The target is the chloroplastic ATP synthase epsilon chain from Mamiellales.

Target sequence: MEVCIVKPDRIFFKEEADELLLPTNTGYIGILKDHAPLVTGLDNGVLGVRQGTTWRFLALLGGFGVIKEGRVNILCRDIQDASEINLEEAEQLAATAKESMTKSDSKKGYIENQLKFDRETARVAAAKMYKESAGGSPVFGN

Starting binder: MEEFEEVRREFNLDPEEEEILEIFEEAFEEIEEAMRRSGDKGKEFYEAAKEMLEEFFEEFEEFLRRQ

This is the structural model for those sequences.
């Protein structure tokens, strides 16, 4: 199936894939080429892409998926390949953002730090999944 | 739909930008179709998805203006 992942300003990924794992609001779902048509919002989380026996994991920040007739279009606010994520750095940034939320003295400051926390949490999840796949199969809440 | 034609008229889109715009057009069409088929609770889901898509489209438009 053809998978196209776009950000508002560029096409991030446009390749054939055998399977996708999508972080929907009801949990992770698997997409194969014969999946029924679907339109869904995507949570911050891990996007998995399988090409043959190889899995790629992407940290997805705010997304929207359209599945139709062997094509999958994913629109997202931001996305990053998990192989490029420094896990320890992302864990530290998440912890710092969470601490800043508890110290926020304004609603705007609280929301800004919550968004940072959500971002870094997704990056942590993607980096962990990437490390685990190097030692075996992906582990999702199947 | 008229907003998409306005983008084409206002900006000289390169092939990649045109493809991105077409993906937006398809996404809006598919969500509108799903909303027509949905019941009460499905409608709330698709309204939220439509709002997210509108936000992404505004970011695309802003990107085009800053070039």
């Amino acid at each position: 199936m053809e998978v196209c992942i776009v950000k508002p300003d560029r096409i991030f990924f446009k390749e054939e894939a055998d399977e996708l794992l999508l972080p929907t609001n009801t949990g992770y779902i698997g997409i194969l080429k014969d999946h029924a048509p679907l339109v869904t919002g995507l949570d911050n989380g891990v996007l998995g892409v399988r090409q043959g026996t190889t899995w790629r994991f992407l940290a997805l920040l705010g997304g929207f998926g359209v599945i139709k007739e062997g094509r999958v279009n994913i629109l997202c606010r931001d996305i990053q390949d998990a192989s490029e994520i420094n896990l320890e750095e992302a864990e530290q940034l998440a912890a710092t953002a969470k601490e800043s939320m508890t110290k926020s003295d304004s609603k705007k400051g609280y929301i800004e730090n919550q968004l940072k926390f959500d971002r870094e949490t997704a990056r942590v999840a993607a980096a962990k999944m990437y490390k685990e796949s190097a030692g075996g199969s992906p582990v999702f809440g199947n | 739909m008229e907003e998409f034609e306005e983008v084409r008229r206002e900006f000289n889109l390169d092939p990649e930008e045109e493809e991105i715009l077409e993906i937006f057009e398809e996404a809006f069409e598919e969500i509108e179709e799903a909303m027509r088929r949905s019941g009460d609770k499905g409608k709330e889901f698709y309204e939220a998805a439509k709002e997210m898509l509108e936000e992404f489209f505004e970011e695309f438009e802003e990107f085009l203006r800053r070039q």

All structures and binding effects described here are computed, not measured.

## Variant 1: E30H

The binder's E30, in helix 2, lies against target V66 and K68 and forms a salt bridge with the lysine. With E30H, the binder is predicted to underperform its parent, the starting design. Histidine touches the same residues but loses the salt bridge. Binder E33 pairs with K68 instead, apparently without making up the loss, and the mutation is dropped.

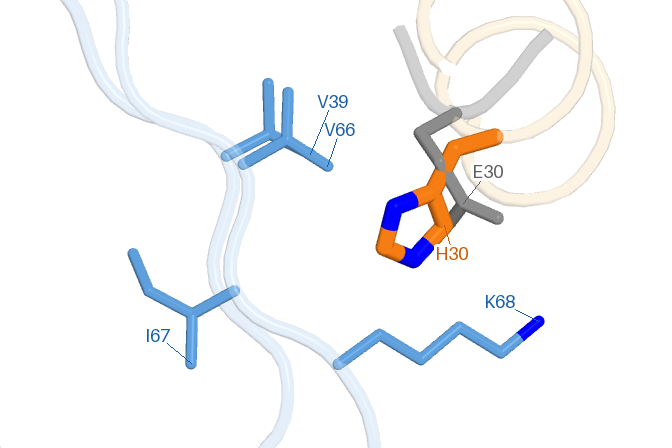
E30H near target V66 and K68, with the old side chain in gray, the new one in orange and target residues in blue. Dashes in these pictures mark polar contacts in a single prediction; only those that persist from model to model count as bonds in the text.

## Variant 2: E16R and E59A

In helix 2, binder E16 touches target I11 and hydrogen-bonds to its backbone. In helix 3, E59 rests on target P8 and pairs with R77. Together, E16R and E59A are a predicted loss for binding and are discarded. The complex cannot be modeled reliably. Removing acids near the target's R10 and R77 may be the cause, but either mutation could be responsible.

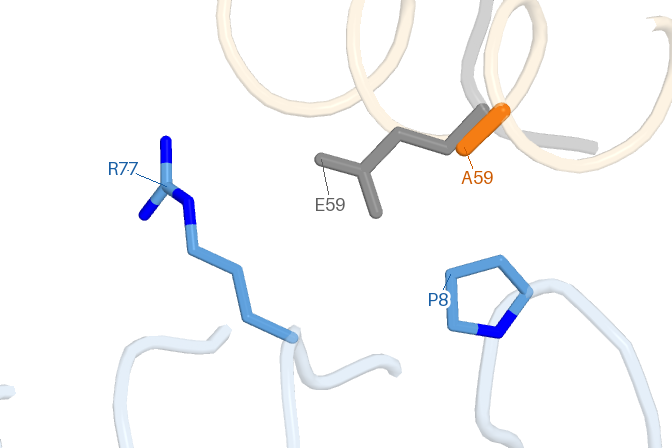
E59A beside target P8 and R77.

## Variant 3: A27K

The binder's small A27, in helix 2, sits against target F64. Adding A27K should make binding much weaker, so alanine stays. No dependable binding geometry emerges. A long, charged side chain probably has too little room on this largely hydrophobic patch.

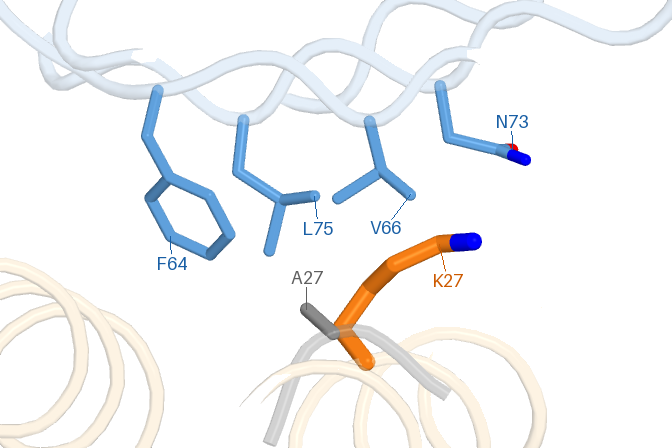
A27K among target F64, V66, N73 and L75.

## Variant 4: I31V and M52I

Binder I31, in helix 2, contacts target F64, while M52, in helix 3, contacts G63. Introducing I31V and M52I leaves predicted affinity about the same. Both new residues touch F64, suggesting that this ring accepts varied aliphatic partners. Neither mutation is kept.

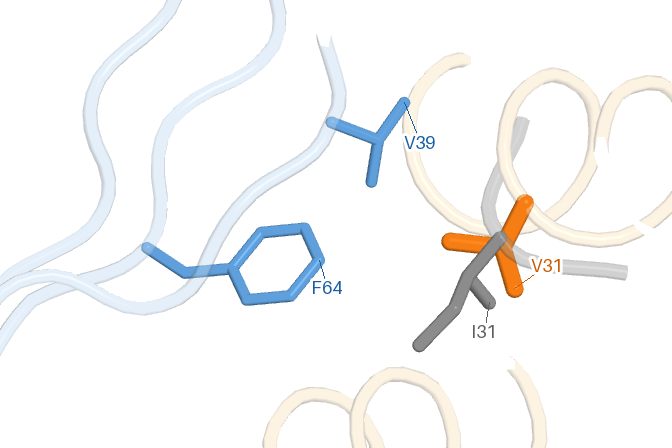
I31V next to target V39 and F64.

## Variant 5: E16K and E59F

These mutations replace the binder glutamate at target I11 and the one that meets P8 and R77. When E16K and E59F are modeled, the complex is destabilized, and the parent is retained. The binder's placement is too uncertain to read contacts. As in variant 2, lost charge complementarity is plausible, though the two positions cannot be separated.

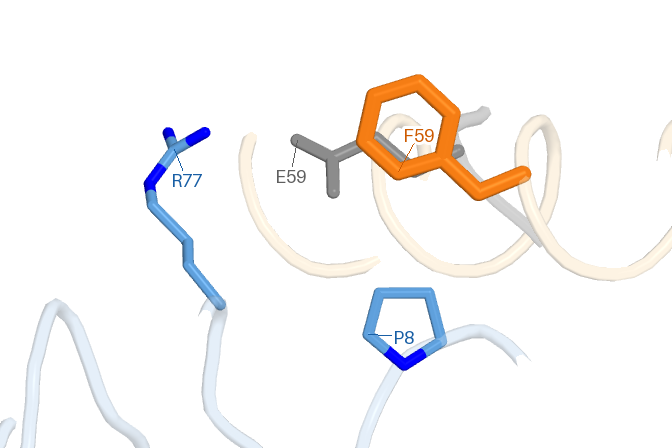
E59F beside target P8 and R77.

## Variant 6: F45Y

The binder's F45, in helix 3, leans on target T40. In a word, the prediction for F45Y is better. Tyrosine hydrogen-bonds to T40 and to the backbone of target G41. Its hydroxyl likely explains the gain, since it reaches polar partners while preserving the ring. This variant becomes the parent.

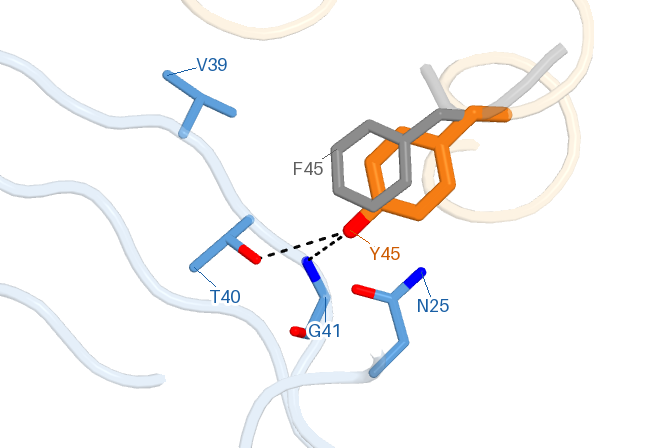
F45Y near target T40 and G41.

## Variant 7: E16D and E55D

Binder E16 hydrogen-bonds to the backbone of target I11, and E55, in helix 3, forms a salt bridge with R77. With E16D and E55D, the binder is expected to perform like the parent, which stays. D16 still touches I11 without the hydrogen bond, and D55 makes no lasting contact. Those bonds seem dispensable, at least while both positions remain acidic.

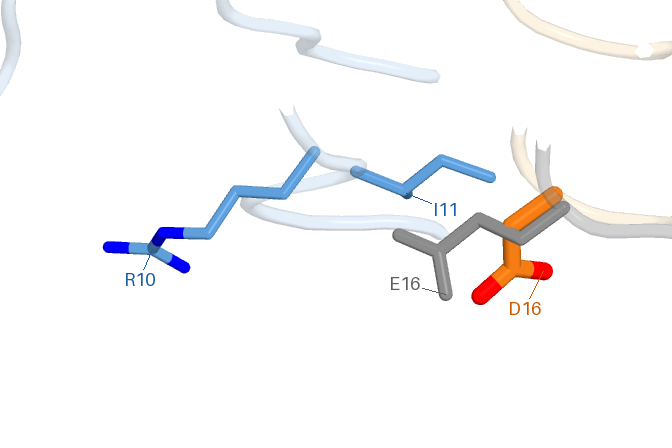
E16D beside target R10 and I11.

## Variant 8: I20Y and E26K

In helix 2, binder I20 nestles against target R10 and I11, and E26 hydrogen-bonds to N73. The pairing of I20Y and E26K is a large predicted loss for binding and is rejected. There is no trustworthy model of the complex. Tyrosine may crowd the site, lysine may repel the target's K68 and R71, or both may happen.

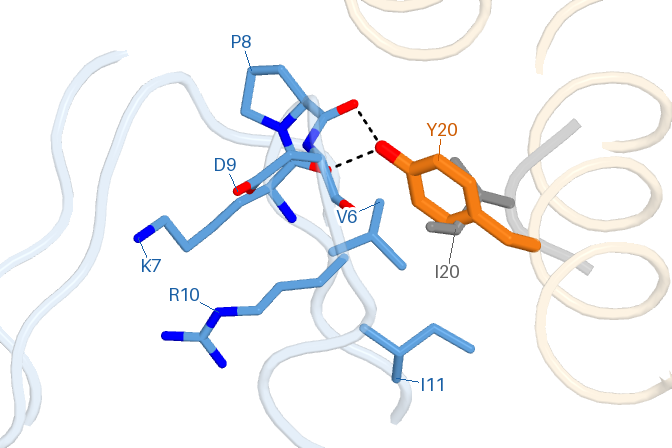
I20Y along target residues V6 to I11.

## Variant 9: E51R and F56L

In helix 3, binder E51 has no persistent target contact, whereas F56 covers target G63, L75, C76 and R77. Adding E51R and F56L should make binding much tighter. L56 keeps the contacts with L75, C76 and R77, and R51 makes no stable contact of its own. Nearby, binder M52 gains target G62 and loses F64.

The smaller leucine may let the helix seat more comfortably, while arginine could act through the binder's own charge balance. Neither is tested alone, and both pass into the new parent.

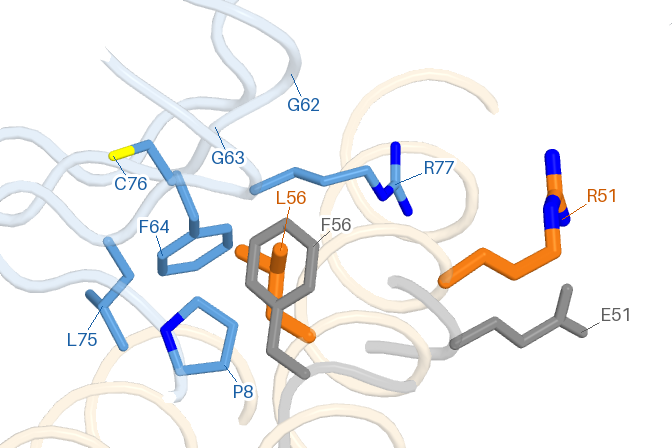
F56L and E51R, shown with target G63, L75, C76 and R77.

## Variant 10: E59D

Binder E59 lies against target P8 and R77, forming a salt bridge with the latter. Introducing E59D preserves predicted affinity. Aspartate retains both the P8 contact and the salt bridge, so charge seems to matter more than length here. The parent keeps E59.

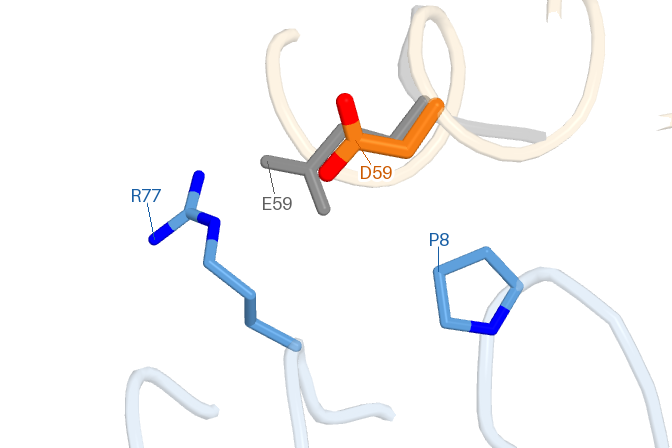
E59D beside target P8 and R77.

## Variant 11: A27N

This mutation replaces the binder alanine that faces target F64. When A27N is modeled, the complex is less stable, so it is not adopted. Asparagine reaches target V66 and L75 as well as F64, but burying a polar amide among hydrophobic side chains probably costs more than the extra contact returns.

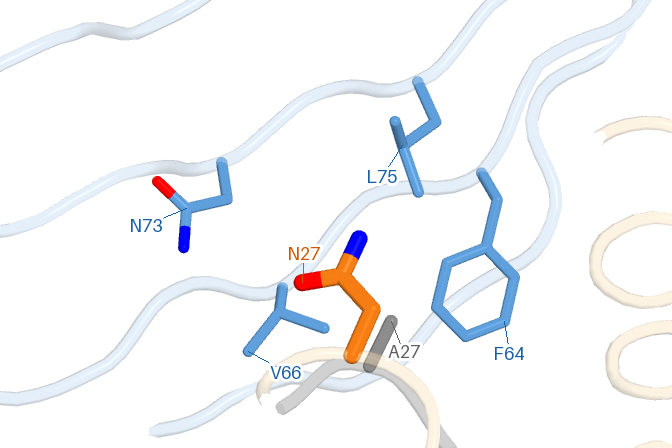
A27N among target F64, V66 and L75.

## Variant 12: A27N and F60H

Here the change at binder A27, opposite target F64, is combined with one at F60, which rests on target P8 from helix 3. The computed verdict on A27N with F60H is much worse, and both are dropped. N27 makes the same contacts as before, while H60 touches P8 and hydrogen-bonds to its backbone. Since the loss exceeds that of A27N alone, histidine appears to add harm, perhaps because phenylalanine covers the proline better.

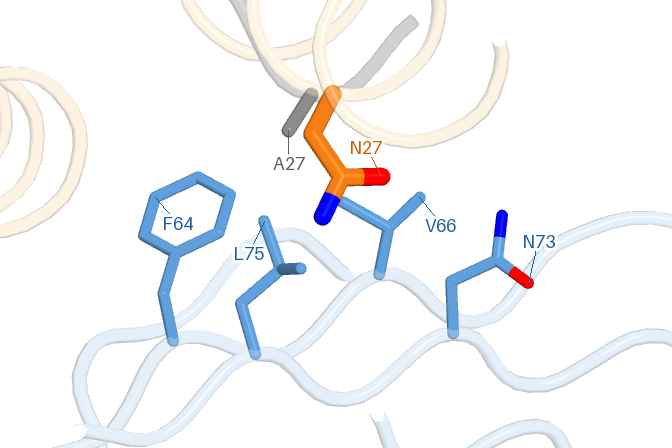
A27N, in the variant that also carries F60H, among target F64, V66 and L75.

## Variant 13: E16D and E19V

Binder E16 contacts target R10 and I11, hydrogen-bonding to the I11 backbone. E19, a helical turn away, touches I11 and pairs with K14. With E16D and E19V, predicted binding matches the parent's, and neither is carried forward. Both residues still touch I11, but the hydrogen bond and salt bridge disappear. These polar links may contribute little.

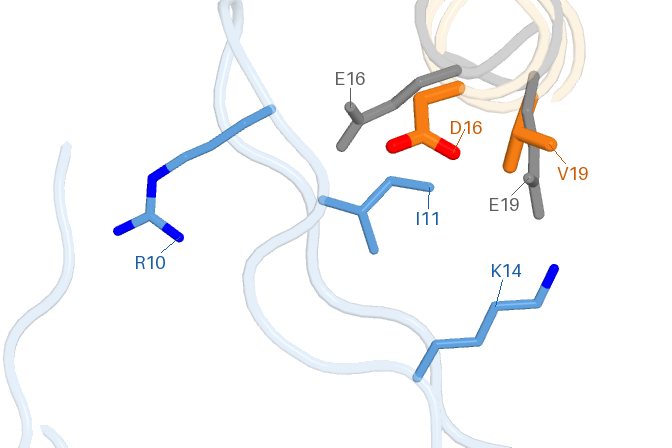
E16D and E19V near target R10, I11 and K14.

## Variant 14: I23V

The binder's I23, in helix 2, fits against target V6, N73 and L75. I23V is predicted to be binding-neutral. Valine reaches the same residues, so the extra carbon of isoleucine seems unnecessary. The parent is unchanged.

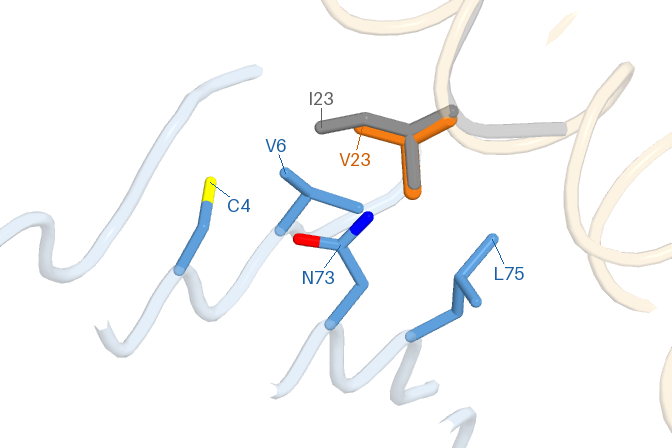
I23V among target V6, N73 and L75.

## Variant 15: Y46W

Binder Y46, in helix 3, only grazes target V39. Adding Y46W should make little difference to binding. Tryptophan lies against V39 and F64, but some contacts elsewhere fade, including the packing of binder Y45 on target T40. The gains and losses may cancel, and tyrosine stays.

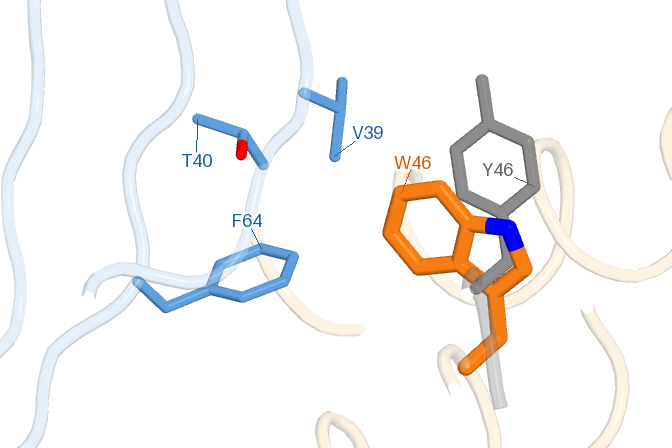
Y46W near target V39 and F64.

## Variant 16: F24M and A49I

Binder F24, in helix 2, contacts target L75, and A49, in helix 3, contacts F64. Introducing F24M and A49I raises predicted affinity. M24 only brushes L75, while I49 spreads across target V39, T40, G41 and F64. Isoleucine plausibly fills space that alanine leaves empty, although this variant cannot apportion the credit. Both mutations are kept.

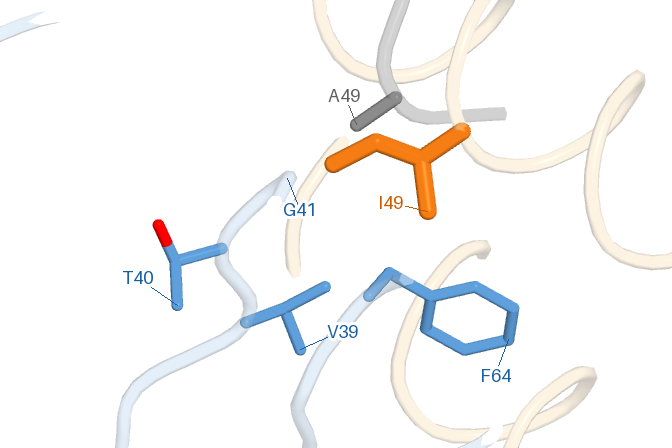
A49I against target V39, T40, G41 and F64.

## What the target wants

The best design carries F24M, F45Y, A49I, E51R and F56L, and is predicted to bind far better than the starting binder.

Final binder: MEEFEEVRREFNLDPEEEEILEIMEEAFEEIEEAMRRSGDKGKEYYEAIKRMLEELFEEFEEFLRRQ

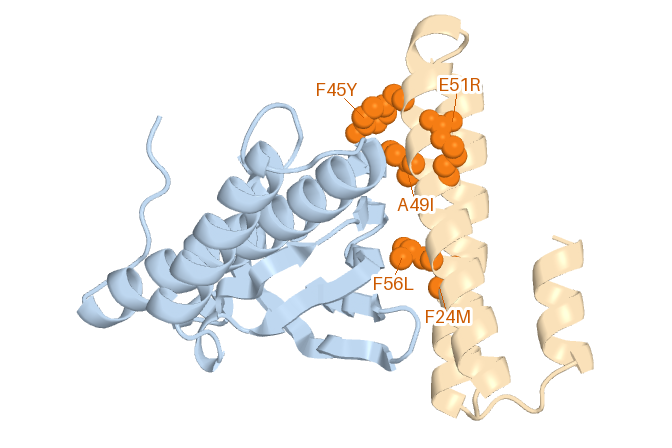
The final complex, with the target in pale blue, the binder in pale orange and side chains that differ from the start as orange spheres.

The predictions favor helices 2 and 3 laying hydrophobic side chains across the target's strands, especially F64 and L75. Binder I20, I23, A27, I31, M52 and L53 form much of this surface, with some aliphatic variation tolerated at 23, 31 and 52. Position 27 does best as alanine, and phenylalanine suits position 60 over target P8. Isoleucine at 49 and leucine at 56 are favored, though each is supported only alongside another mutation. The clearest single gain is tyrosine at 45, hydrogen-bonding to target T40 and G41.

Around this core, the predictions favor acids facing the target's basic residues: glutamate at binder position 30 for K68, and either acid at 59 for R77. The salt bridges from binder positions 19 and 55 appear less important.

The changes to avoid are polar or charged residues at 27, histidine at 30 and probably 60, removing the acids at 16 and 59 together, and combining a bulky ring at 20 with a positive charge at 26.